Tuning a minibinder against a nucleotidyltransferase domain

The target, from a polymerase beta nucleotidyltransferase domain-containing protein of unclassified Rhodocyclales: MADRLVWAFVYGSMAKGSDHAGSDIDLMLIGENLGYGDVVERLLPVEERLGRRINPTIYTPADWLAKTAAGNSFVLRVSEQDKINLIGGPPPEEPAHEQ

The starting minibinder, 86 residues long: SNVLNLPGMPIDSEAFRREVRRFLRENGVSPSQIRIVMEVLEEYIRSGRDISERRDGLTVSIMRTPRVHIIVVEGDDFVLLIRVAR

The two are predicted to dock like this:
């Protein structure tokens, strides 16, 4: 799974340091060929160990970029808040070498 | 929170339907959108097959894994996940 991820990060109350015992962990996963079923199954033992639910949201890099360009309110809100980065970083908007 | 995690309960039970509706209402899903989610759920229950439908600006995906049933409800400014243990 990790080799299919372009970017993975925690956001929401956990990332802001405002969480409490039992707060959900909001997890963003950006990558190719990620499915909710497989992701949820892999997260179940982690949830059990932590005593917290993990709320995954999955986008392809193309979906993330399209929603960002369109000004999607959820994606912009997540983009603007504090994050705990786990893997990688934001997908490039254009061919990467032009940046 | 954007996740509803339920212990093993029958997905064709009235109790499960009440929990799903309550969770959706609490998260601001409109009555017409809730109806869409429940219709897709009934189709999932009847067919036993994974399903993904887009209606009225809402995407509803319902799928089955070895341990859980998963409902994903995506609107313009939310993504909601409902899980129930099998």
């Amino acid at each position: 799974m990790a080799d299919r991820l372009v970017w993975a990060f925690v956001y929401g109350s956990m990332a802001k340091g405002s969480d409490h015992a039992g707060s959900d962990i909001d997890l963003m996963l950006i990558g190719e060929n990620l499915g909710y079923g497989d992701v949820v199954e892999r997260l179940l033992p982690v949830e059990e160990r932590l005593g917290r639910r993990i709320n995954p949201t999955i986008y392809t890099p193309a979906d993330w970029l399209a929603k960002t360009a369109a000004g999607n309110s959820f994606v912009l809100r997540v983009s603007e808040q504090d994050k705990i980065n786990l893997i990688g970083g934001p997908p490039p908007e254009e061919p990467a070498h032009e940046q | 929170s954007n996740v509803l995690n339920l212990p093993g309960m029958p997905i064709d039970s009235e109790a499960f339907r009440r929990e799903v509706r309550r969770f959706l209402r609490e998260n601001g899903v409109s009555p017409s959108q809730i109806r869409i989610v429940m219709e897709v759920l009934e189709e999932y229950i009847r067919s036993g097959r994974d399903i993904s439908e887009r209606r009225d600006g809402l995407t509803v995906s319902i799928m089955r894994t070895p341990r859980v049933h998963i409902i994903v409800v995506e609107g313009d400014d939310f993504v909601l996940l409902i899980r129930v243990a099998r």

The site centres on a target helix carrying Tyr36, Gly37, Val40, Glu41, Leu44 and Glu47. Beside it lie Arg53 and a strand running from Ile54 to Tyr59, with a further patch formed by Lys67, Asn72, Ser73, Phe74 and Arg77. The binder meets this surface with three strands and nearby loops.

Every structure and outcome here is a model's prediction, unverified by experiment. All changes are in the binder, and each mutant is compared with its parent, the best design up to that point.

Problem: Does the Ile70→Gln, Asp77→Thr mutant bind more tightly than the parent?

Solution: No, it is predicted to bind far less tightly. In the parent, Ile70 sits on the third strand against the target's Val40, while loop residue Asp77 only grazes the target. The model cannot place the mutant reliably. A polar amide may suit Val40 poorly, though the loop change could also contribute.

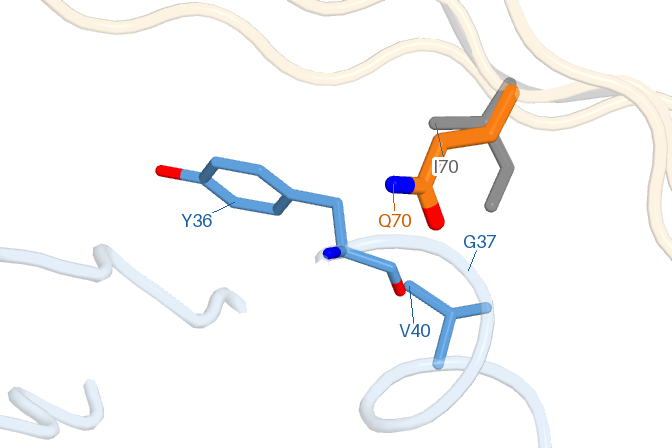
Ile70→Gln overlaid on the parent's pose near the target's Tyr36, Gly37 and Val40, with the old side chain gray, the new one orange and target residues blue. Only one of the repeated predictions is pictured each time, with dashes for its possible hydrogen bonds; a bond that most other predictions lack is treated as absent in the text.

Problem: Predict the effect of Thr65→Ser and Leu81→Val on complex formation.

Solution: Complex formation is predicted to be disfavoured. On the second strand, Ser65 keeps threonine's contacts with the target's Gly37 and Glu41, including the hydrogen bond to Glu41. On the fourth, Leu81 rests against the target's Pro56, whereas Val81 meets Tyr36. Valine's shorter reach is a plausible cause.

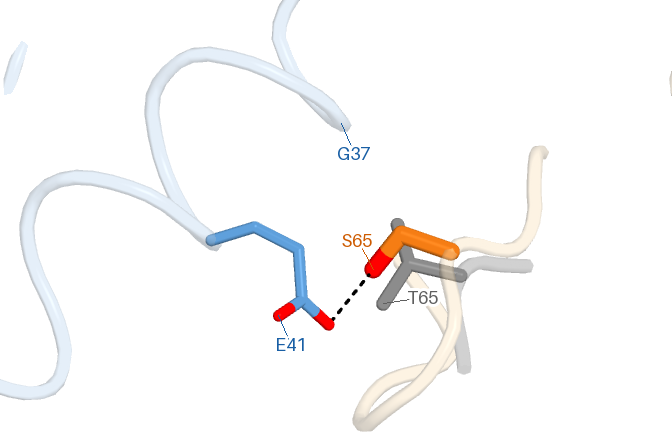
Thr65→Ser beside the target's Gly37 and Glu41.

Problem: Would Arg67→His with Val68→Phe make a stronger or a weaker candidate?

Solution: Stronger, the model suggests. Loop residue His67 retains arginine's backbone hydrogen bond to the target's Glu41 and its packing against Glu41 and Leu44, and adds another hydrogen bond to Glu41. Next door on the third strand, Val68 hardly reaches the target, but Phe68 lies against its Val40 and Leu44. Both the polar contact and the hydrophobic cover could help. This mutant becomes the parent.

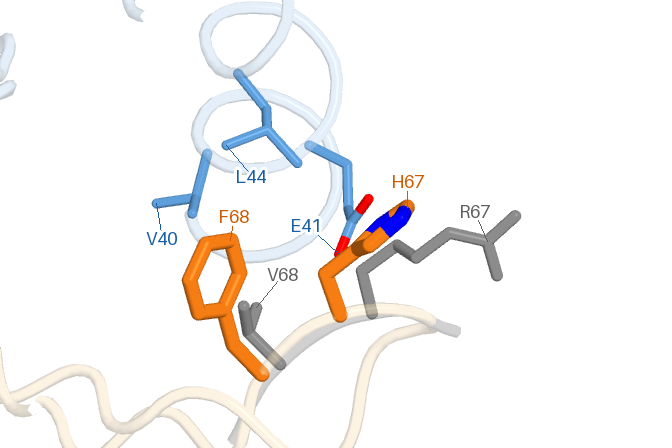
Arg67→His and Val68→Phe with the target's Val40, Glu41 and Leu44.

Problem: How is binding affected by Met63→Ser and Val79→Ala?

Solution: It isn't, really, in the prediction. In this parent, strand residue Met63 only brushes the target's Gly37, and Val79 its Tyr36 and Tyr59. Ser63 makes no lasting contact, Ala79 still skims Tyr59, and the binder's Phe68 picks up the target's Glu41. There seems to be little to lose by trimming such marginal contacts. The parent stays.

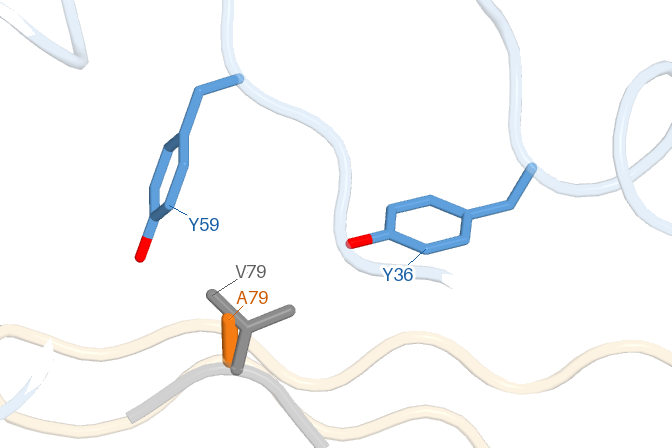
Val79→Ala near the target's Tyr36 and Tyr59.

Problem: True or false: the Phe68→Lys, Asp76→Leu mutant would outperform the parent.

Solution: False, it is expected to underperform badly. Lysine puts a charge where the ring covers the target's Val40 and Leu44, and leucine replaces a loop residue that makes a backbone hydrogen bond with the target's Asn72. No dependable pose emerges, and either change could be responsible.

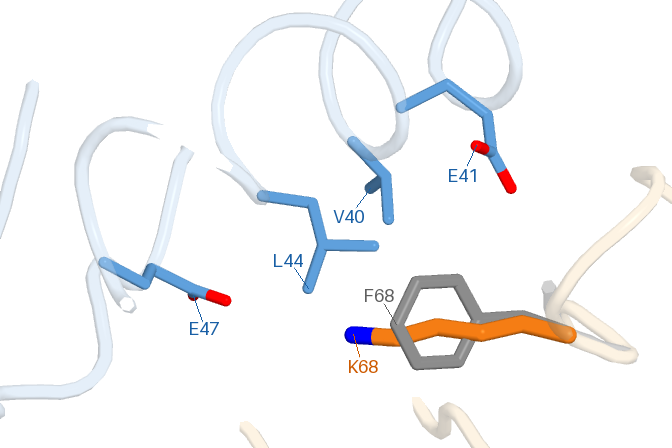
Phe68→Lys overlaid on the parent's pose, with the target's Val40, Glu41, Leu44 and Glu47.

Problem: Do Val37→Ala, Leu41→Ala and Ile70→Val give tighter binding than the parent's?

Solution: Yes, tighter binding is predicted. Binder positions 37 and 41, in the second helix, have no sustained target contact before or after, and Val70 meets the target's Val40 just as isoleucine does.

The differences appear elsewhere. The binder's Glu74 gains a hydrogen bond to the target's Tyr59, Asp77 a backbone hydrogen bond to its Arg77, and Val79 a contact with its Phe74. Meanwhile the binder's Val3 and Asn5 let go of the target's Asn55 and Arg53. Smaller side chains may let the sheet settle differently, but no single change can be credited. All three carry forward.

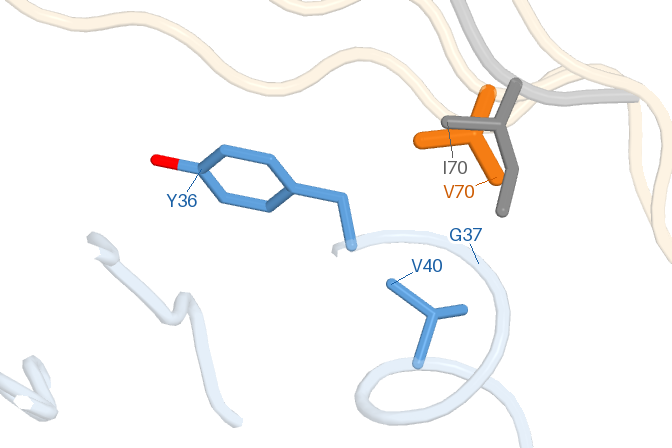
Ile70→Val with the target's Tyr36, Gly37 and Val40.

Problem: What do Gln33→Glu and Asp76→Asn do to complex formation?

Solution: They are predicted to disfavour it. Binder helix position 33 stays clear of the target. Asn76 lacks aspartate's backbone hydrogen bond with the target's Asn72, and the binder shifts. Its N-terminal residues engage the target, while Met63, Val70 and Glu74 lose their respective contacts with the target's Tyr36, Val40 and Tyr59. That looks like a poor trade.

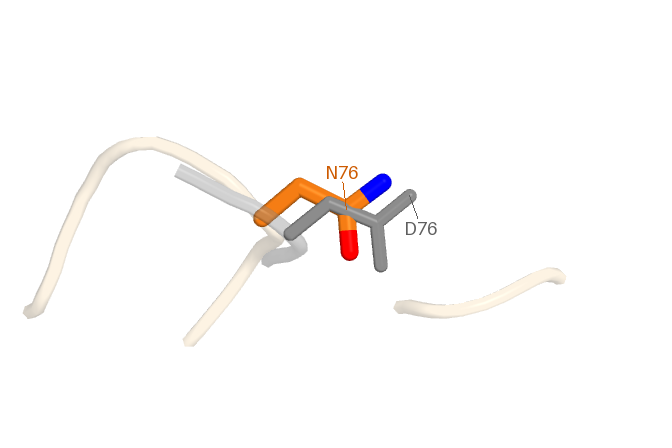
Asp76→Asn, with the parent overlaid on the mutant's pose and no target residue near enough to draw.

Problem: Is the Met9→Ile, Phe68→Val mutant a stronger or a weaker candidate?

Solution: Much weaker, the model suggests. Binder loop position 9 has no persistent target contact either way. Val68 only skims the target's Val40 and Glu41, giving up the ring's packing on Val40 and Leu44. The binder again shifts and engages its N-terminus, losing Met63's contact with the target's Tyr36 and Glu74's bonds to its Tyr59 and Lys67. The ring probably helps hold the sheet in place.

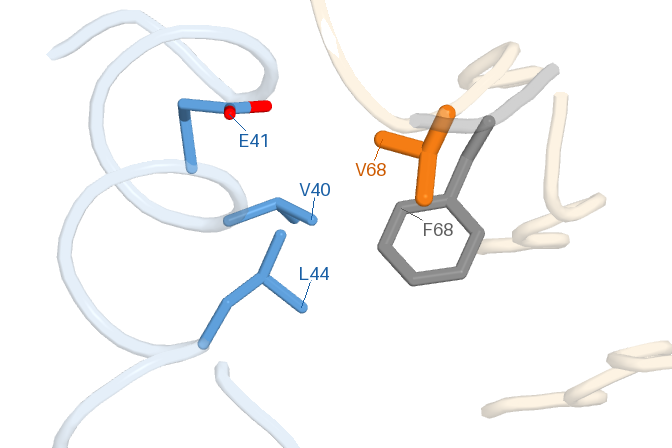
Phe68→Val with the target's Val40, Glu41 and Leu44.

Problem: How does binding respond to Val70→Thr and Glu74→Met?

Solution: Very negatively, by prediction. Threonine brings a hydroxyl to the hydrophobic contact with the target's Val40. Methionine, further along the third strand, cannot reproduce glutamate's salt bridge to the target's Lys67 and is a poor hydrogen-bond partner for its Tyr59. The model finds no convincing placement, so these explanations rest on the parent's contacts.

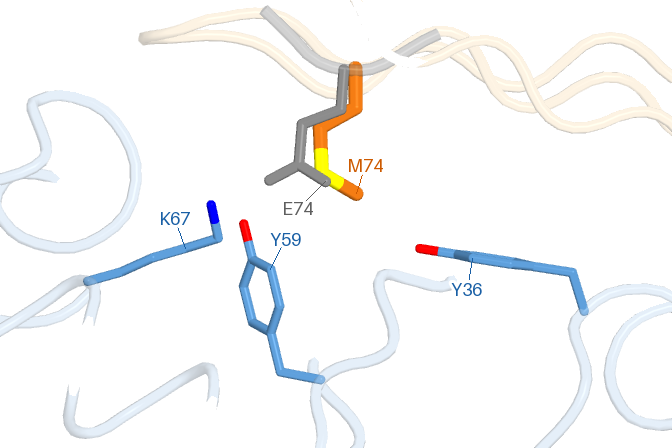
Glu74→Met overlaid on the parent's pose, with the target's Tyr36, Tyr59 and Lys67.

Problem: True or false: Leu4→Pro with Ser61→Gln would outperform the parent.

Solution: True, it is expected to do better. Binder position 4, in the N-terminal loop, has no regular target contact as either residue. On the second strand, Gln61 just reaches the target's Tyr36, which serine does not. So faint a contact hardly explains the gain. This mutant is the new parent.

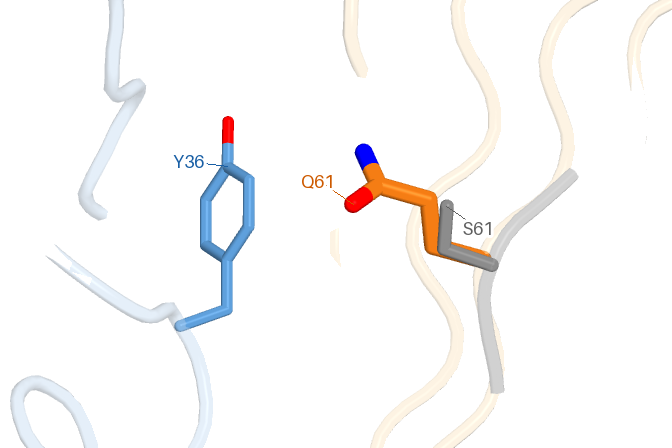
Ser61→Gln near the target's Tyr36.

Problem: Does the Glu74→Val, Asp77→Arg mutant bind more tightly than the parent?

Solution: No, far less tightly, the model predicts. Valine removes the carboxylate that engages the target's Tyr59 and Lys67. The binder's Asp77 makes a backbone hydrogen bond with the target's Arg77, and an arginine there could set two positive charges side by side. With no trustworthy pose, that repulsion remains a guess.

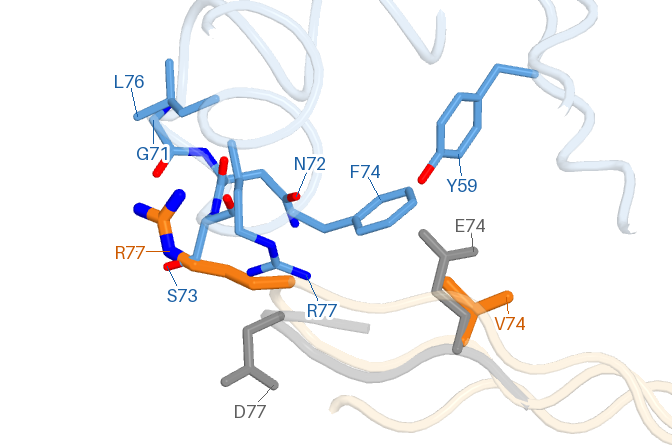
Glu74→Val and Asp77→Arg overlaid on the parent's pose, near the target's Tyr59, Asn72, Ser73, Phe74 and Arg77.

Problem: Predict the effect of Glu74→Ile, Leu81→Phe and Arg83→Asp on complex formation.

Solution: It is predicted to be strongly disfavoured. Glu74's bonds are again sacrificed. Leu81 by now nestles among the target's Tyr36, Val40 and Pro56, where a ring may be too bulky. Arg83, also on the fourth strand, forms a salt bridge with the target's Glu47 and hydrogen bonds to its Asn55 and Ile54 backbone, despite lying against its like-charged Arg53. Aspartate would be expected to repel Glu47. The mutant's placement is uncertain, and the three effects cannot be separated.

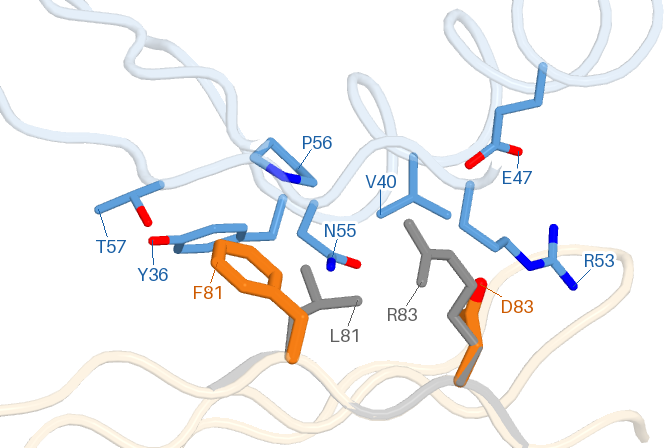
Leu81→Phe and Arg83→Asp overlaid on the parent's pose, near the target's Tyr36, Val40, Glu47, Arg53, Asn55 and Pro56.

Problem: Would Pro66→Asp, Val72→Gly and Val79→Tyr make a stronger or a weaker candidate?

Solution: Far weaker, it seems from the model. Tyr79 keeps valine's contacts with the target's Thr57 and Phe74, adds Tyr59, and hydrogen bonds to its Tyr36 and Ile58 backbone. But Gly72 gives up most of valine's contact with Tyr36, and glycine tends to destabilise strands. In the loop, Pro66 rests on the target's Glu41, whereas Asp66 makes a backbone hydrogen bond to it but brings a like charge close. These costs may outweigh any gain from tyrosine.

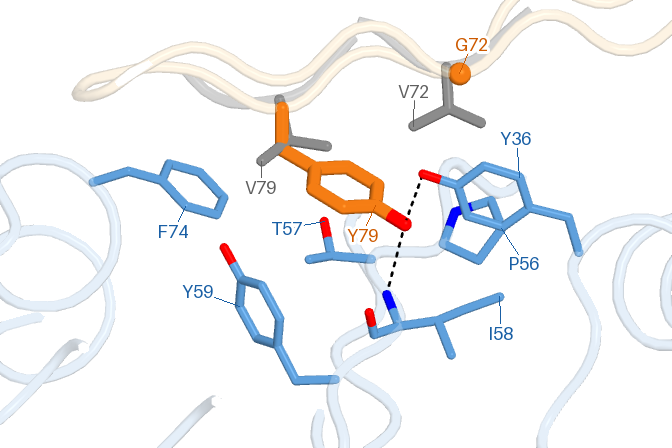
Val79→Tyr and Val72→Gly with the target's Tyr36, Pro56, Thr57, Ile58, Tyr59 and Phe74.

Problem: How is binding affected by Glu74→Gln and Phe78→Ile?

Solution: Very negatively, according to the model. Gln74 loses both bonds to the target's Tyr59 and Lys67 and merely brushes its Tyr36. On the fourth strand, Ile78 loses only a glancing contact with the target's Phe74. Since glutamine is nearly glutamate's size, the charge probably matters. That fits every replacement tried at binder position 74, although none comes alone.

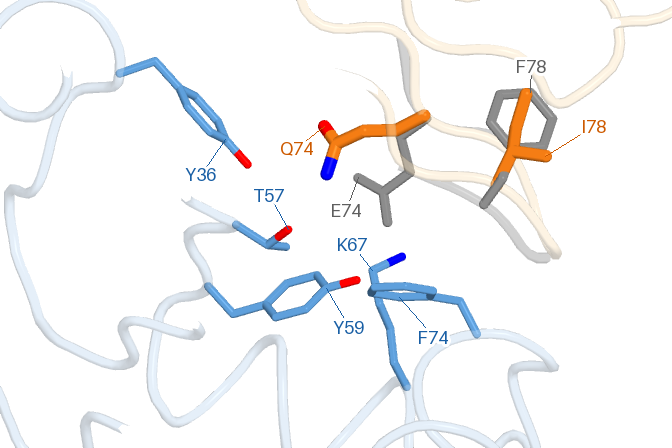
Glu74→Gln and Phe78→Ile with the target's Tyr36, Thr57, Tyr59, Lys67 and Phe74.

Problem: True or false: the Asp77→Met, Phe78→Arg mutant would outperform the parent.

Solution: False, it is expected to underperform. Met77 keeps the backbone hydrogen bond with the target's Arg77 and adds packing on its Ser73, while Arg78 sits more fully against its Phe74. The contacts don't explain the decline, though losing negative charge near the target's Arg77 might.

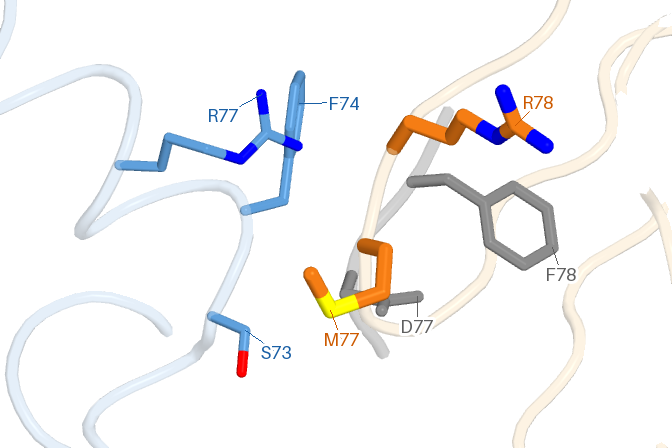
Asp77→Met and Phe78→Arg with the target's Ser73, Phe74 and Arg77.

Problem: Do Gln61→Phe and Asp76→Asn give tighter binding than the parent's?

Solution: No, much looser binding is predicted. Phe61 loses glutamine's light touch on the target's Tyr36. Asn76 keeps a backbone-to-backbone hydrogen bond with the target's Phe74 but, as before, lacks the bond to its Asn72. The binder's Met63 also leaves the target's Gly37, while Arg83 reaches its Val40. The repeat suggests aspartate suits this loop, without proving it.

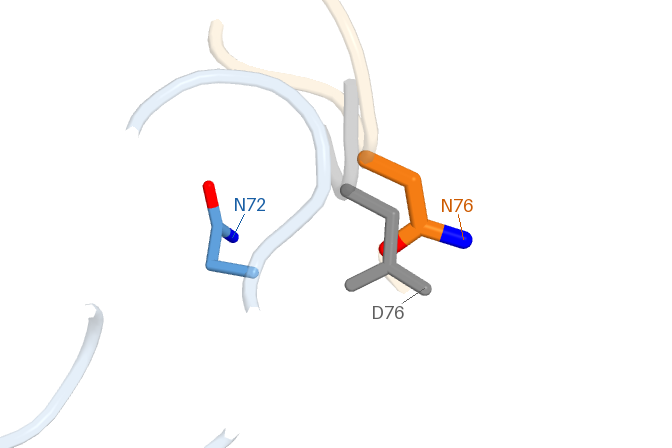
Asp76→Asn beside the target's Asn72.

Problem: What do Ile45→Met, Thr65→Ser and Pro66→Lys do to complex formation?

Solution: They are predicted to leave it essentially unaffected. Binder helix position 45 stays out of the interface. Ser65 again preserves threonine's contacts, and Lys66 keeps proline's packing on the target's Glu41 while adding a backbone hydrogen bond. The binder's Arg83 trades its bond to the target's Ile54 for packing on Val40, and Met63 slips off the target's Gly37. Serine's apparent tolerance here points tentatively to Leu81→Val as the earlier liability. The parent stays.

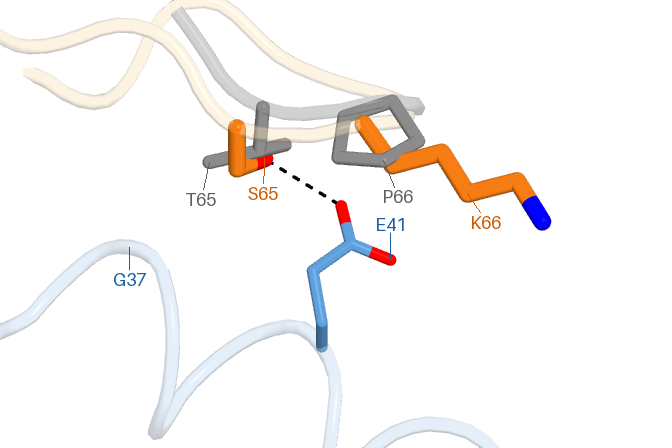
Thr65→Ser and Pro66→Lys with the target's Gly37 and Glu41.

The best design carries Leu4→Pro, Val37→Ala, Leu41→Ala, Ser61→Gln, Arg67→His, Val68→Phe and Ile70→Val. It is predicted to bind far better than the starting design, with a confidently modelled interface.

Its sequence: SNVPNLPGMPIDSEAFRREVRRFLRENGVSPSQIRIAMEVAEEYIRSGRDISERRDGLTVQIMRTPHFHVIVVEGDDFVLLIRVAR

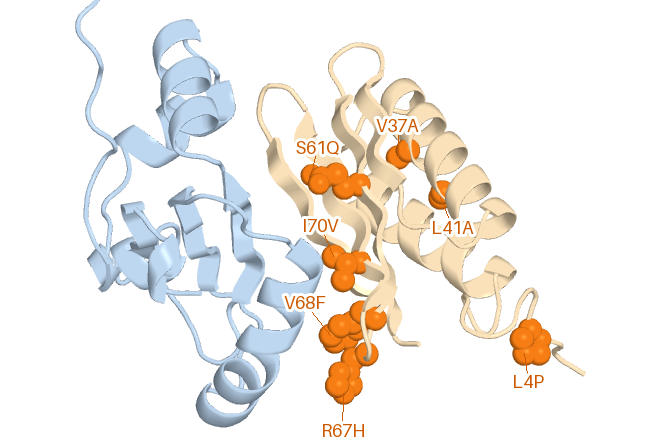
The whole final complex, with the target pale blue, the binder pale orange and side chains that differ from the start as orange spheres.

The predictions favour a hydrophobic centre with specific polar contacts around it. In the centre, the binder's Phe68 covers the target's Val40 and Leu44, Val70 meets Val40, and Met63 and Val72 lie against Tyr36. The binder's Leu81 spans the target's Tyr36, Val40 and Pro56, and Val79 rests on its Thr57 and Phe74.

Around that centre, the target's Glu41 is served by a small hydroxyl residue at binder position 65 and histidine at 67, with some latitude at 66. Its Tyr59 and Lys67 favour glutamate at binder position 74, and its Glu47 pairs with arginine at 83. The two aspartates at binder positions 76 and 77 suit the stretch from the target's Asn72 to Arg77.

The predictions argue against polar residues at binder position 70, a small or charged one at 68, glycine at 72, a size change at 81, acids facing the target's glutamates, and replacing Glu74, Asp76 or Asp77. Each warning comes from changes made in combination, so it is a guide rather than a rule. Extra contacts alone do not ensure a better prediction.